The target was the antitoxin Xre/MbcA/ParS-like toxin-binding domain-containing protein from Ferrimonas marina.

Target sequence: MGMAQQQAAVGVLERWGLPPAKAAEVSQGVAEGALGREQRAALILQIDSHLADLFENPDNRFGFMAMPNHNPFFEGRSPLSVISSGLDEDLEGVARRIATLAGQGSGLW

Starting antibody Fv, with heavy (HC) and light (LC) chains each numbered sequentially: VH: QVQLTESGPGLVAPSQSLSITCTVSGFSLDSNAVHWVRQPPGKGLEWLVVIKKKGKKKYNSALKSRLSISKDNSKSQVFLKMNSLQTDDTAMYYCARETQKDYWGQGTTLTVSS VL: DIELTQSPATLSVTPGDSVSLSCRASQSVKIDLHWYQQKSHESPRLLIKYIMMRMSGIPSRFSGSGSGTDFTLSINSVETEDFGMYFCQQDHKSLYTFGGGTKLEIK

The predicted pose of the binder on its target:
């Protein structure tokens, strides 16, 4: 269960554009983080699930995370760049915003 | 610095074919899709076709039978051909890169007239 | 094919007014709805991608909203450089279409 989910999360990060070694690092997170690897994998897969609900065009589905975003939270960074810090707060912040977009439309961005 | 530049014949007679070229710099056609879009005088934008980084092509369904697109990465060029031109094909023709940063050429005018 | 219908065709406003431009899709495009600006004698410029993501260099007075089939571009306090044409565009199923445009002109 946990190892398969972790491998799936690394695969998703690679599909969004991270090199394999970086995808593994981002999936693991920083050493001082409170989230475990299983919890981080679940958030990454949750983001992917919401993107699958949002996009039918695969170019947009797998390209969205790499798009620079100049709205206040992102400040010109892509969602992928934000989660690449490995910090739990960044992953949770992106996951929350993607979930809100999937559930309530664009009004909360 | 990313740049796209269209070049074409300017004036073409009805029933002839259009051939226009988009020359790109600052990016690779193996890494980026390129679109063709046209705009008749005083009217809106009409998407024509895209050629994707791996060579897959998608066409405006109403124009598909008259359009072809190809590219030559070694020359940094994308080629549009349109057959059986009529006067309502008169328009500004743009090439554009689809991606995170929107880059369009300045366009080239095609007039179809006898 | 997915059709995009923009309204109104023309908006006549005074600088400082706030405006909303509508785009309706004939079927859901989810969030694959984007906005372009085209000033006279210029190429189109991408303003907003995925309903609400402002592109680099686009002022915060531009914002997008909507979902599914109904979308709005809002300009808070129009400036003189904002006059021109505005187009919505969708690429939901890898086939691309533009709306007919809204002309924003000085009153």
């Amino acid at each position: 269960m946990g190892m398969a989910q972790q491998q799936a999360a690394v695969g998703v990060l690679e599909r969004w554009g991270l090199p394999p070694a970086k995808a593994a690092e981002v999936s693991q997170g920083v050493a001082e983080g409170a989230l475990g690897r299983e919890q981080r994998a679940a958030l990454i897969l949750q983001i992917d699930s919401h993107l699958a609900d949002l996009f039918e065009n695969p170019d947009n589905r797998f390209g969205f995370m790499a798009m620079p975003n100049h709205n206040p939270f992102f400040e010109g960074r892509s969602p992928l760049s934000v989660i690449s810090s490995g910090l739990d707060e960044d992953l949770e912040g992106v996951a929350r915003r993607i979930a809100t977009l999937a559930g309530q439309g664009s009004g909360l961005w | 610095q990313v740049q796209l530049t269209e070049s074409g014949p300017g004036l073409v007679a009805p029933s002839q074919s259009l051939s226009i070229t988009c020359t790109v710099s600052g990016f690779s056609l193996d890494s980026n899709a390129v679109h063709w879009v046209r705009q008749p005088p005083g009217k809106g934008l009409e998407w024509l076709v895209v050629i994707k980084k791996k060579g897959k092509k998608k066409y405006n369904s109403a124009l598909k039978s008259r359009l072809s697109i190809s590219k030559d990465n070694s020359k940094s060029q994308v080629f549009l051909k349109m057959n059986s031109l009529q006067t309502d094909d008169t328009a500004m023709y743009y090439c554009a890169r689809e991606t995170q940063k929107d880059y369009w050429g300045q366009g080239t005018t095609l007039t179809v007239s006898s | 094919d997915i059709e995009l219908t923009q309204s109104p065709a023309t908006l006549s406003v005074t600088p400082g007014d706030s405006v909303s431009l509508s785009c309706r899709a004939s079927q859901s495009v989810k969030i694959d709805l984007h906005w372009y600006q085209q000033k006279s004698h210029e190429s189109p410029r991408l303003l907003i991608k995925y309903i609400m993501m402002r592109m680099s260099g686009i002022p915060s007075r531009f914002s997008g909203s909507g979902s599914g089939t109904d979308f709005t571009l809002s300009i808070n306090s129009v400036e003189t450089e904002d006059f021109g044409m505005y187009f919505c565009q969708q690429d939901h199923k890898s086939l691309y279409t533009f709306g007919g445009g809204t002309k924003l002109e000085i009153k």

All structures and binding outcomes were computed by a model, and none was measured.

Round 1 combined LC Tyr50→Glu, Arg54→Lys and Ser94→Gly. Tyr50 lay against target Phe55, Asn60 and Phe64 and hydrogen-bonded to Asn60, Arg54 grazed target His70 and Asn71, and Ser94 hydrogen-bonded to target Asn57. The variant ranked far lower than the starting design, which remained the parent, the best design so far. No reliable pose emerged. Putting a carboxylate where an aromatic ring had met phenylalanines was the likeliest cause, though that edit was not isolated.

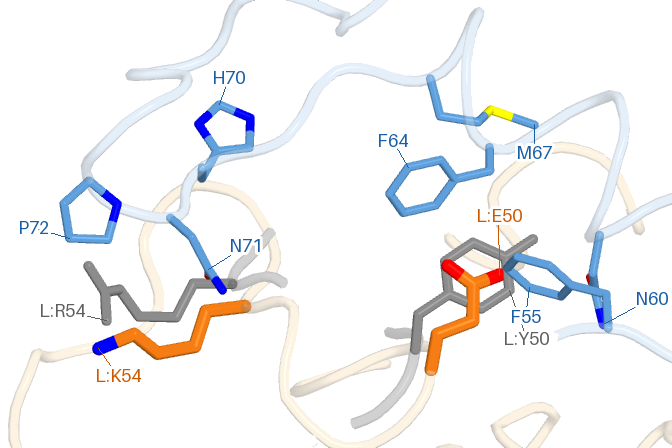
LC Tyr50→Glu and Arg54→Lys near target Phe55, Asn60, Phe64 and His70, with old side chains gray, new ones orange and target residues blue. The close-ups each come from a single predicted structure, whose polar contacts are dashed; the discussion ignores those that don't recur across predictions.

Round 2 paired LC Ile31→Met with Asp91→Ser. Ile31 rested on target Leu54 and Phe55, while Asp91 hydrogen-bonded to target Asn60 and, through its backbone, Asn57. Predicted binding was far weaker, and the model could not place the binder with confidence. Serine may have been too short to maintain the aspartate's polar contacts, or methionine may have fitted poorly.

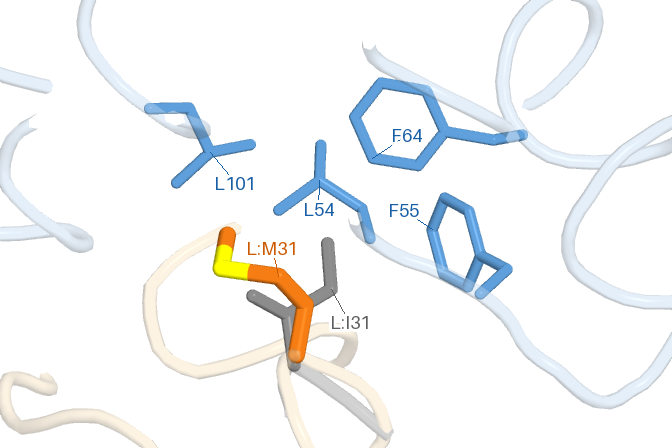
LC Ile31→Met, overlaid on the parent's pose, near target Leu54, Phe55, Phe64 and Leu101.

Round 3 made HC Glu98→Asp, at a position without lasting target contact, and LC Ser94→Leu, replacing the hydrogen-bond partner of target Asn57. The rank was essentially unchanged, and the parent stayed. Leu94 lay against target Asn57 and Pro58, suggesting that the serine's bond was dispensable or that packing compensated for it.

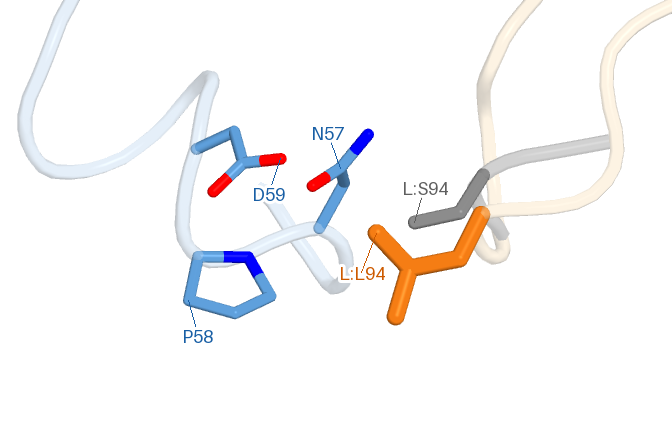
LC Ser94→Leu beside target Asn57, Pro58 and Asp59.

Round 4 tried LC Ile31→Lys and Ser94→Asp, where isoleucine touched target Leu54 and Phe55 and serine bonded to target Asn57. The result was a large predicted gain, and both edits entered the new parent. Lys31 kept the old packing, reached target Leu101 and formed a backbone-to-backbone hydrogen bond with Leu54. LC Lys30 gained packing against target Phe55 and Glu56 but lost its bond to Asp53, and LC Tyr50 lost its bond to target Asn60. Lysine's long hydrocarbon stem can lie on a nonpolar surface while its charge stays solvated. Since Asp94 sat unfavorably near target Asp59, better seating of the loop around Lys31 seemed the likelier explanation, although neither edit was tested alone.

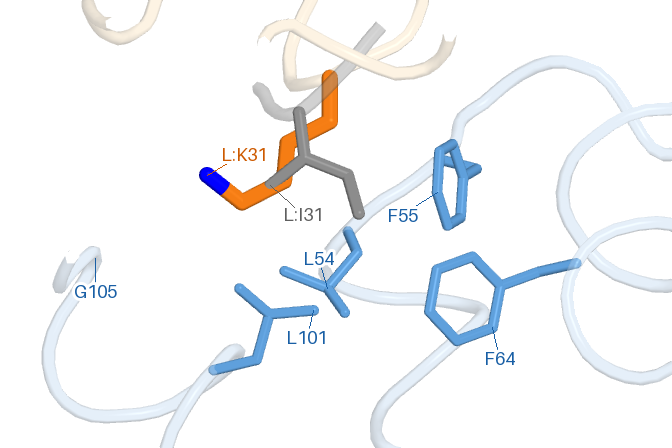
LC Ile31→Lys among target Leu54, Phe55, Phe64, Leu101 and Gly105.

Round 5 introduced HC Ser31→Asp with LC Met52→Ile and Arg54→Pro. Ser31 had no stable target contact, Met52 now touched target Leu101 and Trp109, and Arg54 brushed target His70. Predicted affinity was about the same, and the edits were not kept. Ile52 retained the methionine's partners and added target Gly107, while Pro54 still only brushed His70. One hydrophobic side chain apparently stood in for another.

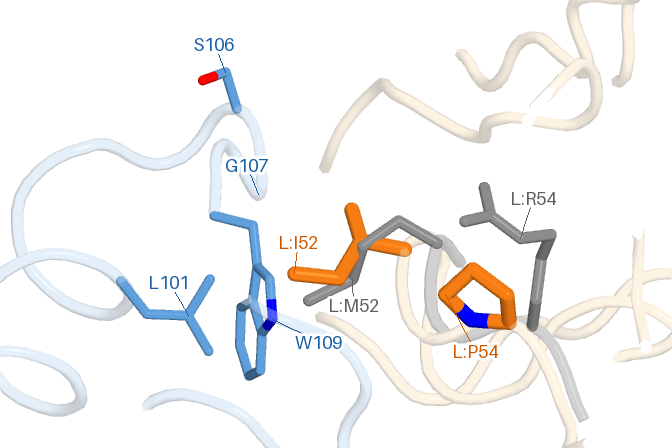
LC Met52→Ile and Arg54→Pro with target Leu101, Ser106, Gly107 and Trp109.

Round 6 combined HC Gln100→Tyr and LC Asp91→Ile. Gln100 touched target Ala66 and Met67 and bonded to the Ala66 backbone, while Asp91 hydrogen-bonded to target Asn57 and Asn60. This design was far inferior to the parent by the score, and its pose was uncertain. An isoleucine side chain cannot accept hydrogen bonds from asparagines, which offered one explanation; tyrosine's bulk offered another.

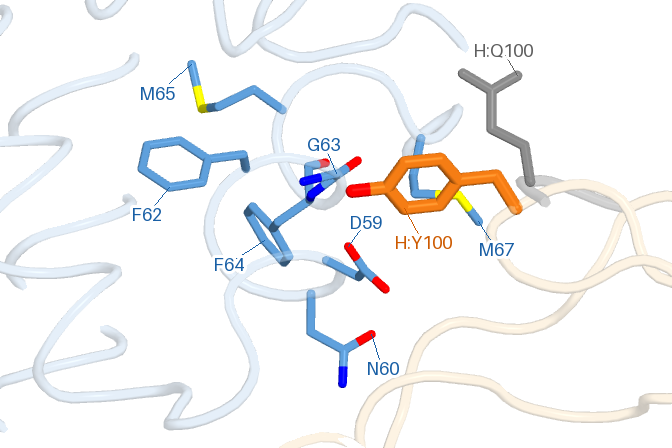
HC Gln100→Tyr, overlaid on the parent's pose, near target Asn60, Gly63, Phe64 and Met67.

Round 7 made LC Lys31→Ala and Asp32→Trp. Lys31 lay along target Leu54, Phe55 and Leu101. Asp32 touched target Phe55 and hydrogen-bonded to Asn60 and the backbone of Glu56 and Asn57. A large predicted loss followed, with no dependable pose. Alanine probably gave up packing, and tryptophan probably crowded a tight polar site, but their shares could not be separated.

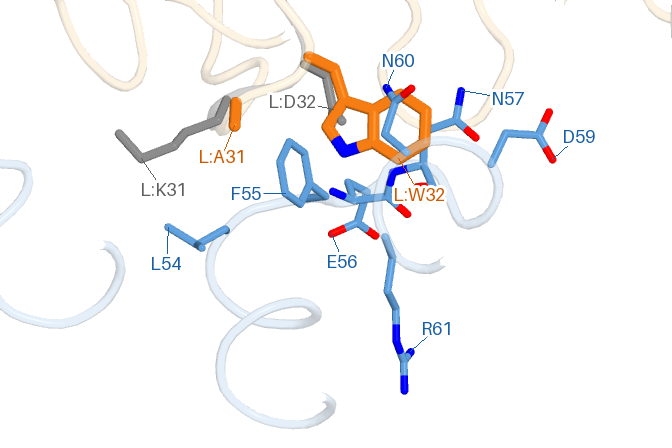
LC Lys31→Ala and Asp32→Trp, overlaid on the parent's pose, near target Leu54, Phe55, Glu56, Asn57 and Asn60.

Round 8 joined HC Ser31→Asp, outside the steady contacts, to LC His92→Lys. His92 rested against target Glu56 and shared a backbone-to-backbone hydrogen bond with Asn57. The variant ranked lower than the parent. Lys92 still touched Glu56, but the backbone bond was gone and no salt bridge appeared. Loop geometry seemed to matter more here than offering an opposite charge.

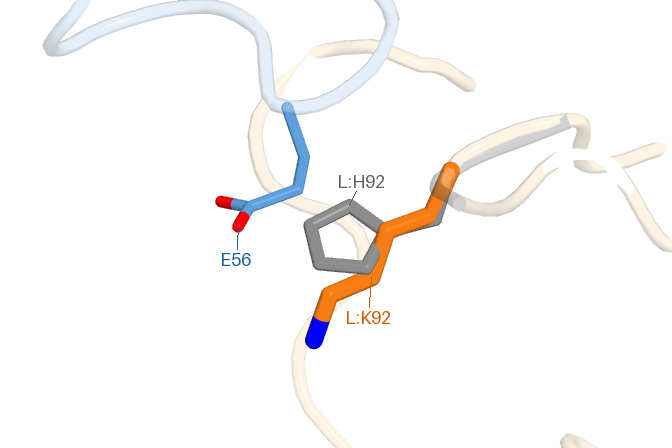
LC His92→Lys beside target Glu56.

Round 9 tested LC Lys30→Leu and Asp91→Tyr. Lys30 lay across target Leu54, Phe55 and Glu56, forming a salt bridge with the last, and Asp91 bonded to target Asn57 and Asn60. Predicted affinity was far lower, and the model settled on no clear pose. Leucine could not have kept the salt bridge, and a tyrosine ring may not have fitted beside the asparagines.

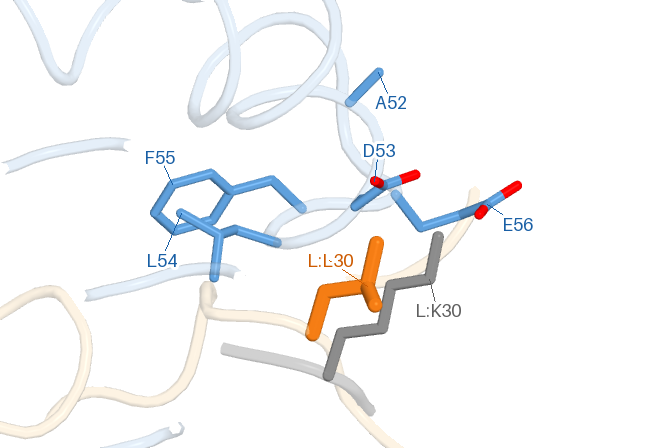
LC Lys30→Leu, overlaid on the parent's pose, along target Ala52 through Glu56.

Round 10 brought together HC Asp102→Gly, LC Leu33→Phe and LC Met52→Ile. Only Met52 had steady target partners, Leu101 and Trp109. The design ranked about level with the parent, which was retained. Ile52 touched only Trp109, and HC Gln100 lost its contacts with target Ala66 and Met67. That this cost so little suggested the glutamine contributed only modestly.

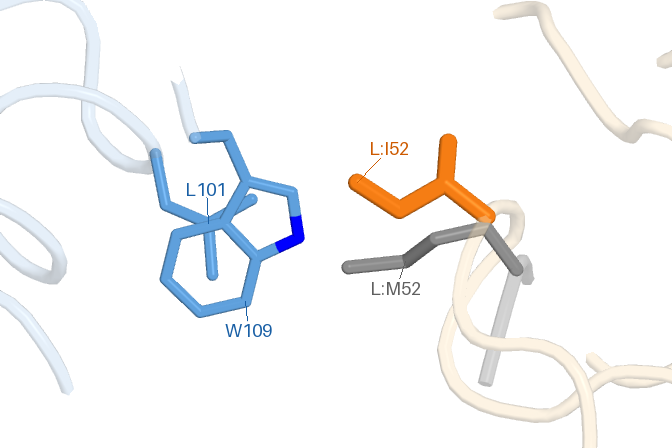
LC Met52→Ile near target Leu101 and Trp109.

Round 11 made LC Lys49→Arg, at a framework position touching target Met67, and LC Met52→Val, next to target Leu101 and Trp109. Predicted binding was weaker. Both new residues kept those partners, and Val52 added target Ser106 and a backbone bond to Asn71. Elsewhere, LC Asp91 lost its side-chain bond to target Asn57, and LC Met55 left target Met67. The contacts did not clearly explain the loss, since the same Asp91 bond had vanished harmlessly in round 5.

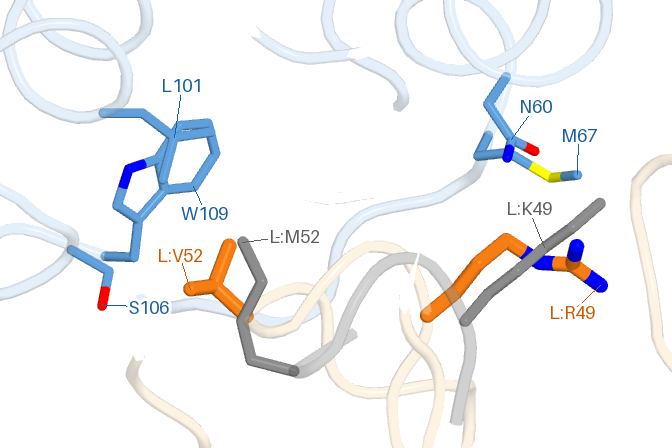
LC Lys49→Arg and Met52→Val with target Asn60, Met67, Leu101, Ser106 and Trp109.

Round 12 combined LC Asp32→Leu, His92→Asn and Asp94→Gln. Asp32 bonded to target Glu56, Asn57 and Asn60, His92 engaged target Glu56 and Asn57, and Asp94 faced the like charge of target Asp59. The design ranked far lower and had no trustworthy pose. Any relief of repulsion was probably outweighed by putting a nonpolar side chain at LC 32, perhaps together with a disturbance at LC 92.

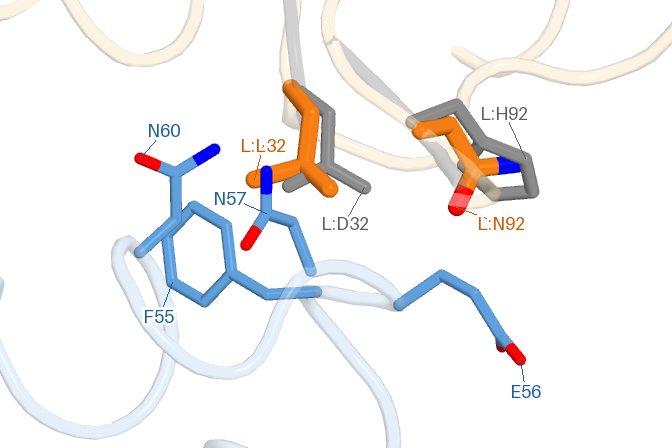
LC Asp32→Leu and His92→Asn, overlaid on the parent's pose, near target Phe55, Glu56, Asn57 and Asn60.

Round 13 paired LC Asp91→Gln with Tyr96→Arg. Asp91 bonded to target Asn57 and Asn60, whereas Tyr96 only skimmed target Asn57 and Asp59. The predicted loss was large, and the binder's placement was unresolved. Polarity alone may not have sufficed at LC 91, glutamine being longer than aspartate and uncharged, although the arginine could also have been responsible.

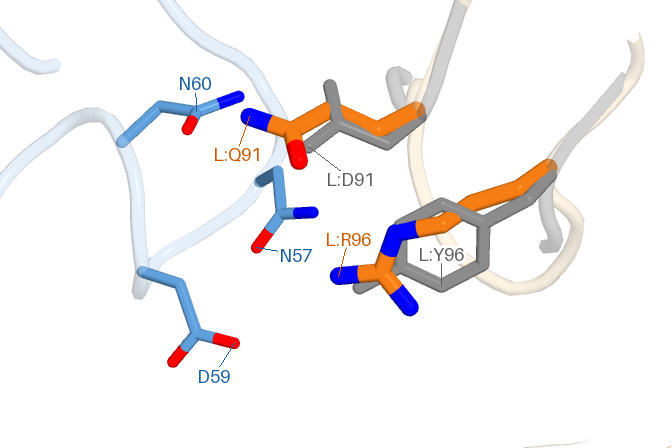
LC Asp91→Gln and Tyr96→Arg, overlaid on the parent's pose, near target Asn57, Asp59 and Asn60.

Round 14 introduced HC Lys52→Arg, HC Gln100→Val and LC Ile51→Ala. Lys52 formed a salt bridge with target Asp59, Gln100 engaged target Ala66 and Met67, and Ile51 had no lasting contact. Predicted binding was stronger, and all three edits passed into the new parent. Arg52 kept the salt bridge, Val100 touched Met67 without the bond to Ala66, and Ala51 stayed clear. LC Met53 gained contact with target Met67, LC Ser56 hydrogen-bonded to target His70, and LC Asp94 no longer sat close to target Asp59. A small resettling of the interface may have produced the gain, which could not be assigned to any one edit.

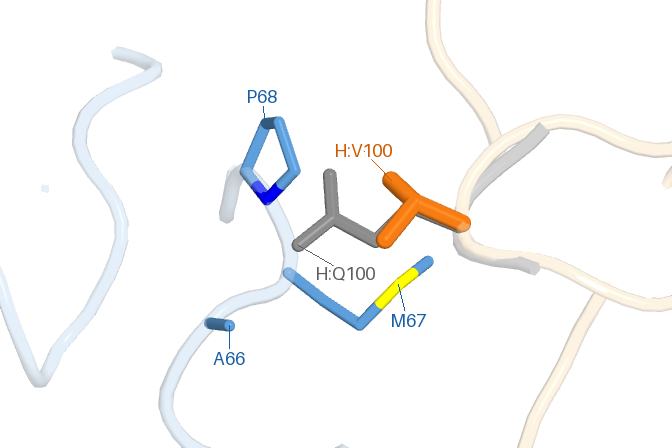
HC Gln100→Val beside target Ala66, Met67 and Pro68.

Round 15 made HC Ala33→Asp with LC Met52→Ile and Arg54→Pro. Ala33 had no steady partner, Met52 now rested on target Phe64, Leu101 and Ser106, and Arg54 grazed target His70. Predicted affinity hardly moved, and the parent stayed. Ile52 touched target Leu101 and Trp109, Pro54 remained peripheral, and Asp33 came near target Asp59. That repulsion was apparently mild or offset, perhaps by HC Arg52.

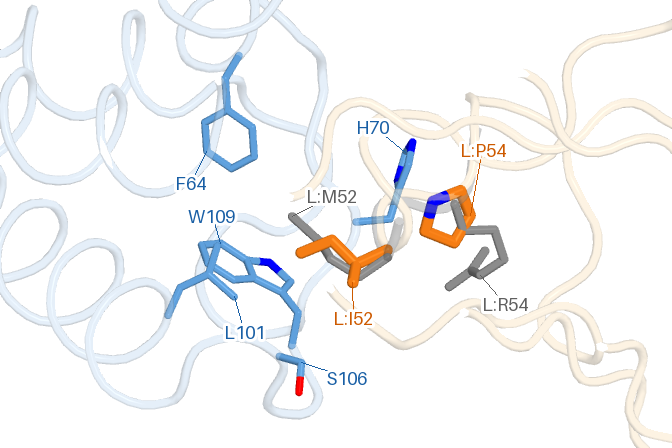
LC Met52→Ile and Arg54→Pro with target Phe64, His70, Leu101, Ser106 and Trp109.

Round 16 tried HC Ser31→Asp and Ala33→Asp, both at positions without stable contacts, plus LC Met52→Ile beside target Phe64, Leu101 and Ser106. The variant was comparable to the parent by the score and was not adopted. Asp31 found no partner, Asp33 again approached target Asp59, and Ile52 again lay against target Leu101 and Trp109. These positions seemed to tolerate the changes without benefiting from them.

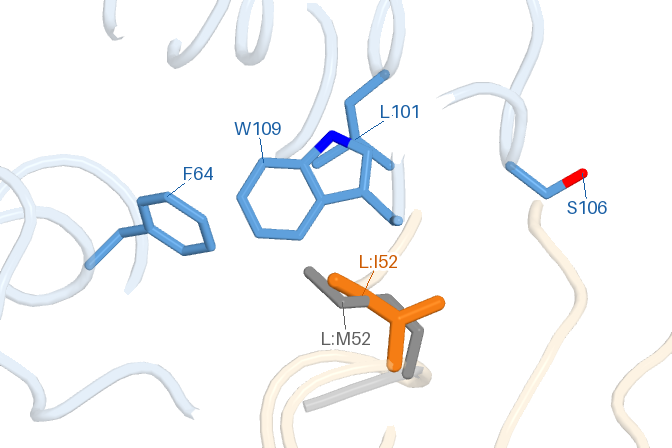
LC Met52→Ile near target Phe64, Leu101, Ser106 and Trp109.

Round 17 combined HC Val100→Ala with LC Lys31→Arg and Asp91→Arg. Val100 touched target Met67, Lys31 lay on target Leu54, Phe55 and Leu101, and Asp91 bonded to target Asn57 and Asn60. Predicted binding was far weaker, with no convincing pose. A bulky, oppositely charged residue at LC 91 was the leading suspect, since every variant lacking that aspartate had fallen sharply, though always alongside other edits.

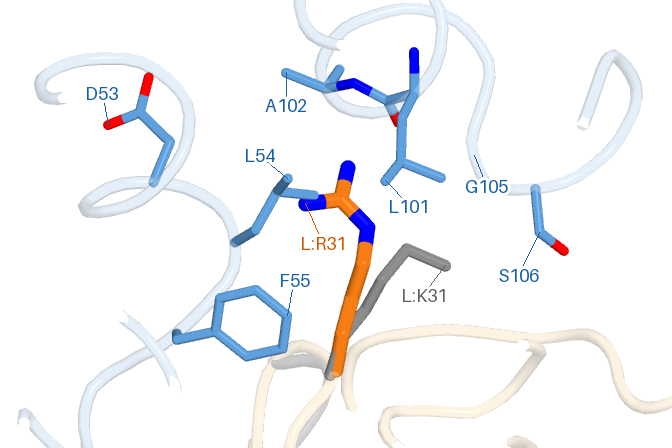
LC Lys31→Arg, overlaid on the parent's pose, near target Leu54, Phe55, Leu101 and Gly105.

The best design overall came from round 14 and ranked far higher than the start, with a confidently predicted interface. It carried LC Ile31→Lys and Ser94→Asp from round 4, together with HC Lys52→Arg, HC Gln100→Val and LC Ile51→Ala.

Final design: VH: QVQLTESGPGLVAPSQSLSITCTVSGFSLDSNAVHWVRQPPGKGLEWLVVIRKKGKKKYNSALKSRLSISKDNSKSQVFLKMNSLQTDDTAMYYCARETVKDYWGQGTTLTVSS VL: DIELTQSPATLSVTPGDSVSLSCRASQSVKKDLHWYQQKSHESPRLLIKYAMMRMSGIPSRFSGSGSGTDFTLSINSVETEDFGMYFCQQDHKDLYTFGGGTKLEIK

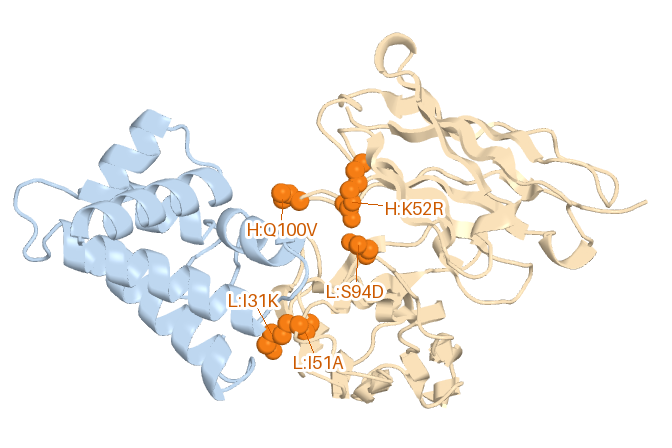
The whole final complex, with the target pale blue, the binder pale orange and side chains that differ from the start as orange spheres.

The predictions favored a binder whose light chain gripped the target from Leu54 to Asn60. At the polar center, they favored short acidic side chains at LC 32 and 91, hydrogen-bonded around target Asn57 and Asn60, with LC His92 keeping its backbone bond to Asn57. Beside these, they favored an aromatic LC Tyr50 against target Phe55 and Phe64, and long lysines at LC 30 and 31 across target Leu54 and Phe55, with Lys30 pairing with target Glu56. The heavy chain in the best design supplied a positive charge at HC 52 for target Asp59 and a compact nonpolar residue at HC 100, which joined LC Met53 and Met55 around target Met67. Methionine or isoleucine served about equally at LC 52, near target Leu101.

The predictions argued against replacing LC Asp91 and against a bulky hydrophobe at LC 32, an acid at LC 50, a lysine at LC 92, or LC Arg49 combined with Val52. Because edits always came in groups, each of these preferences remained an inference.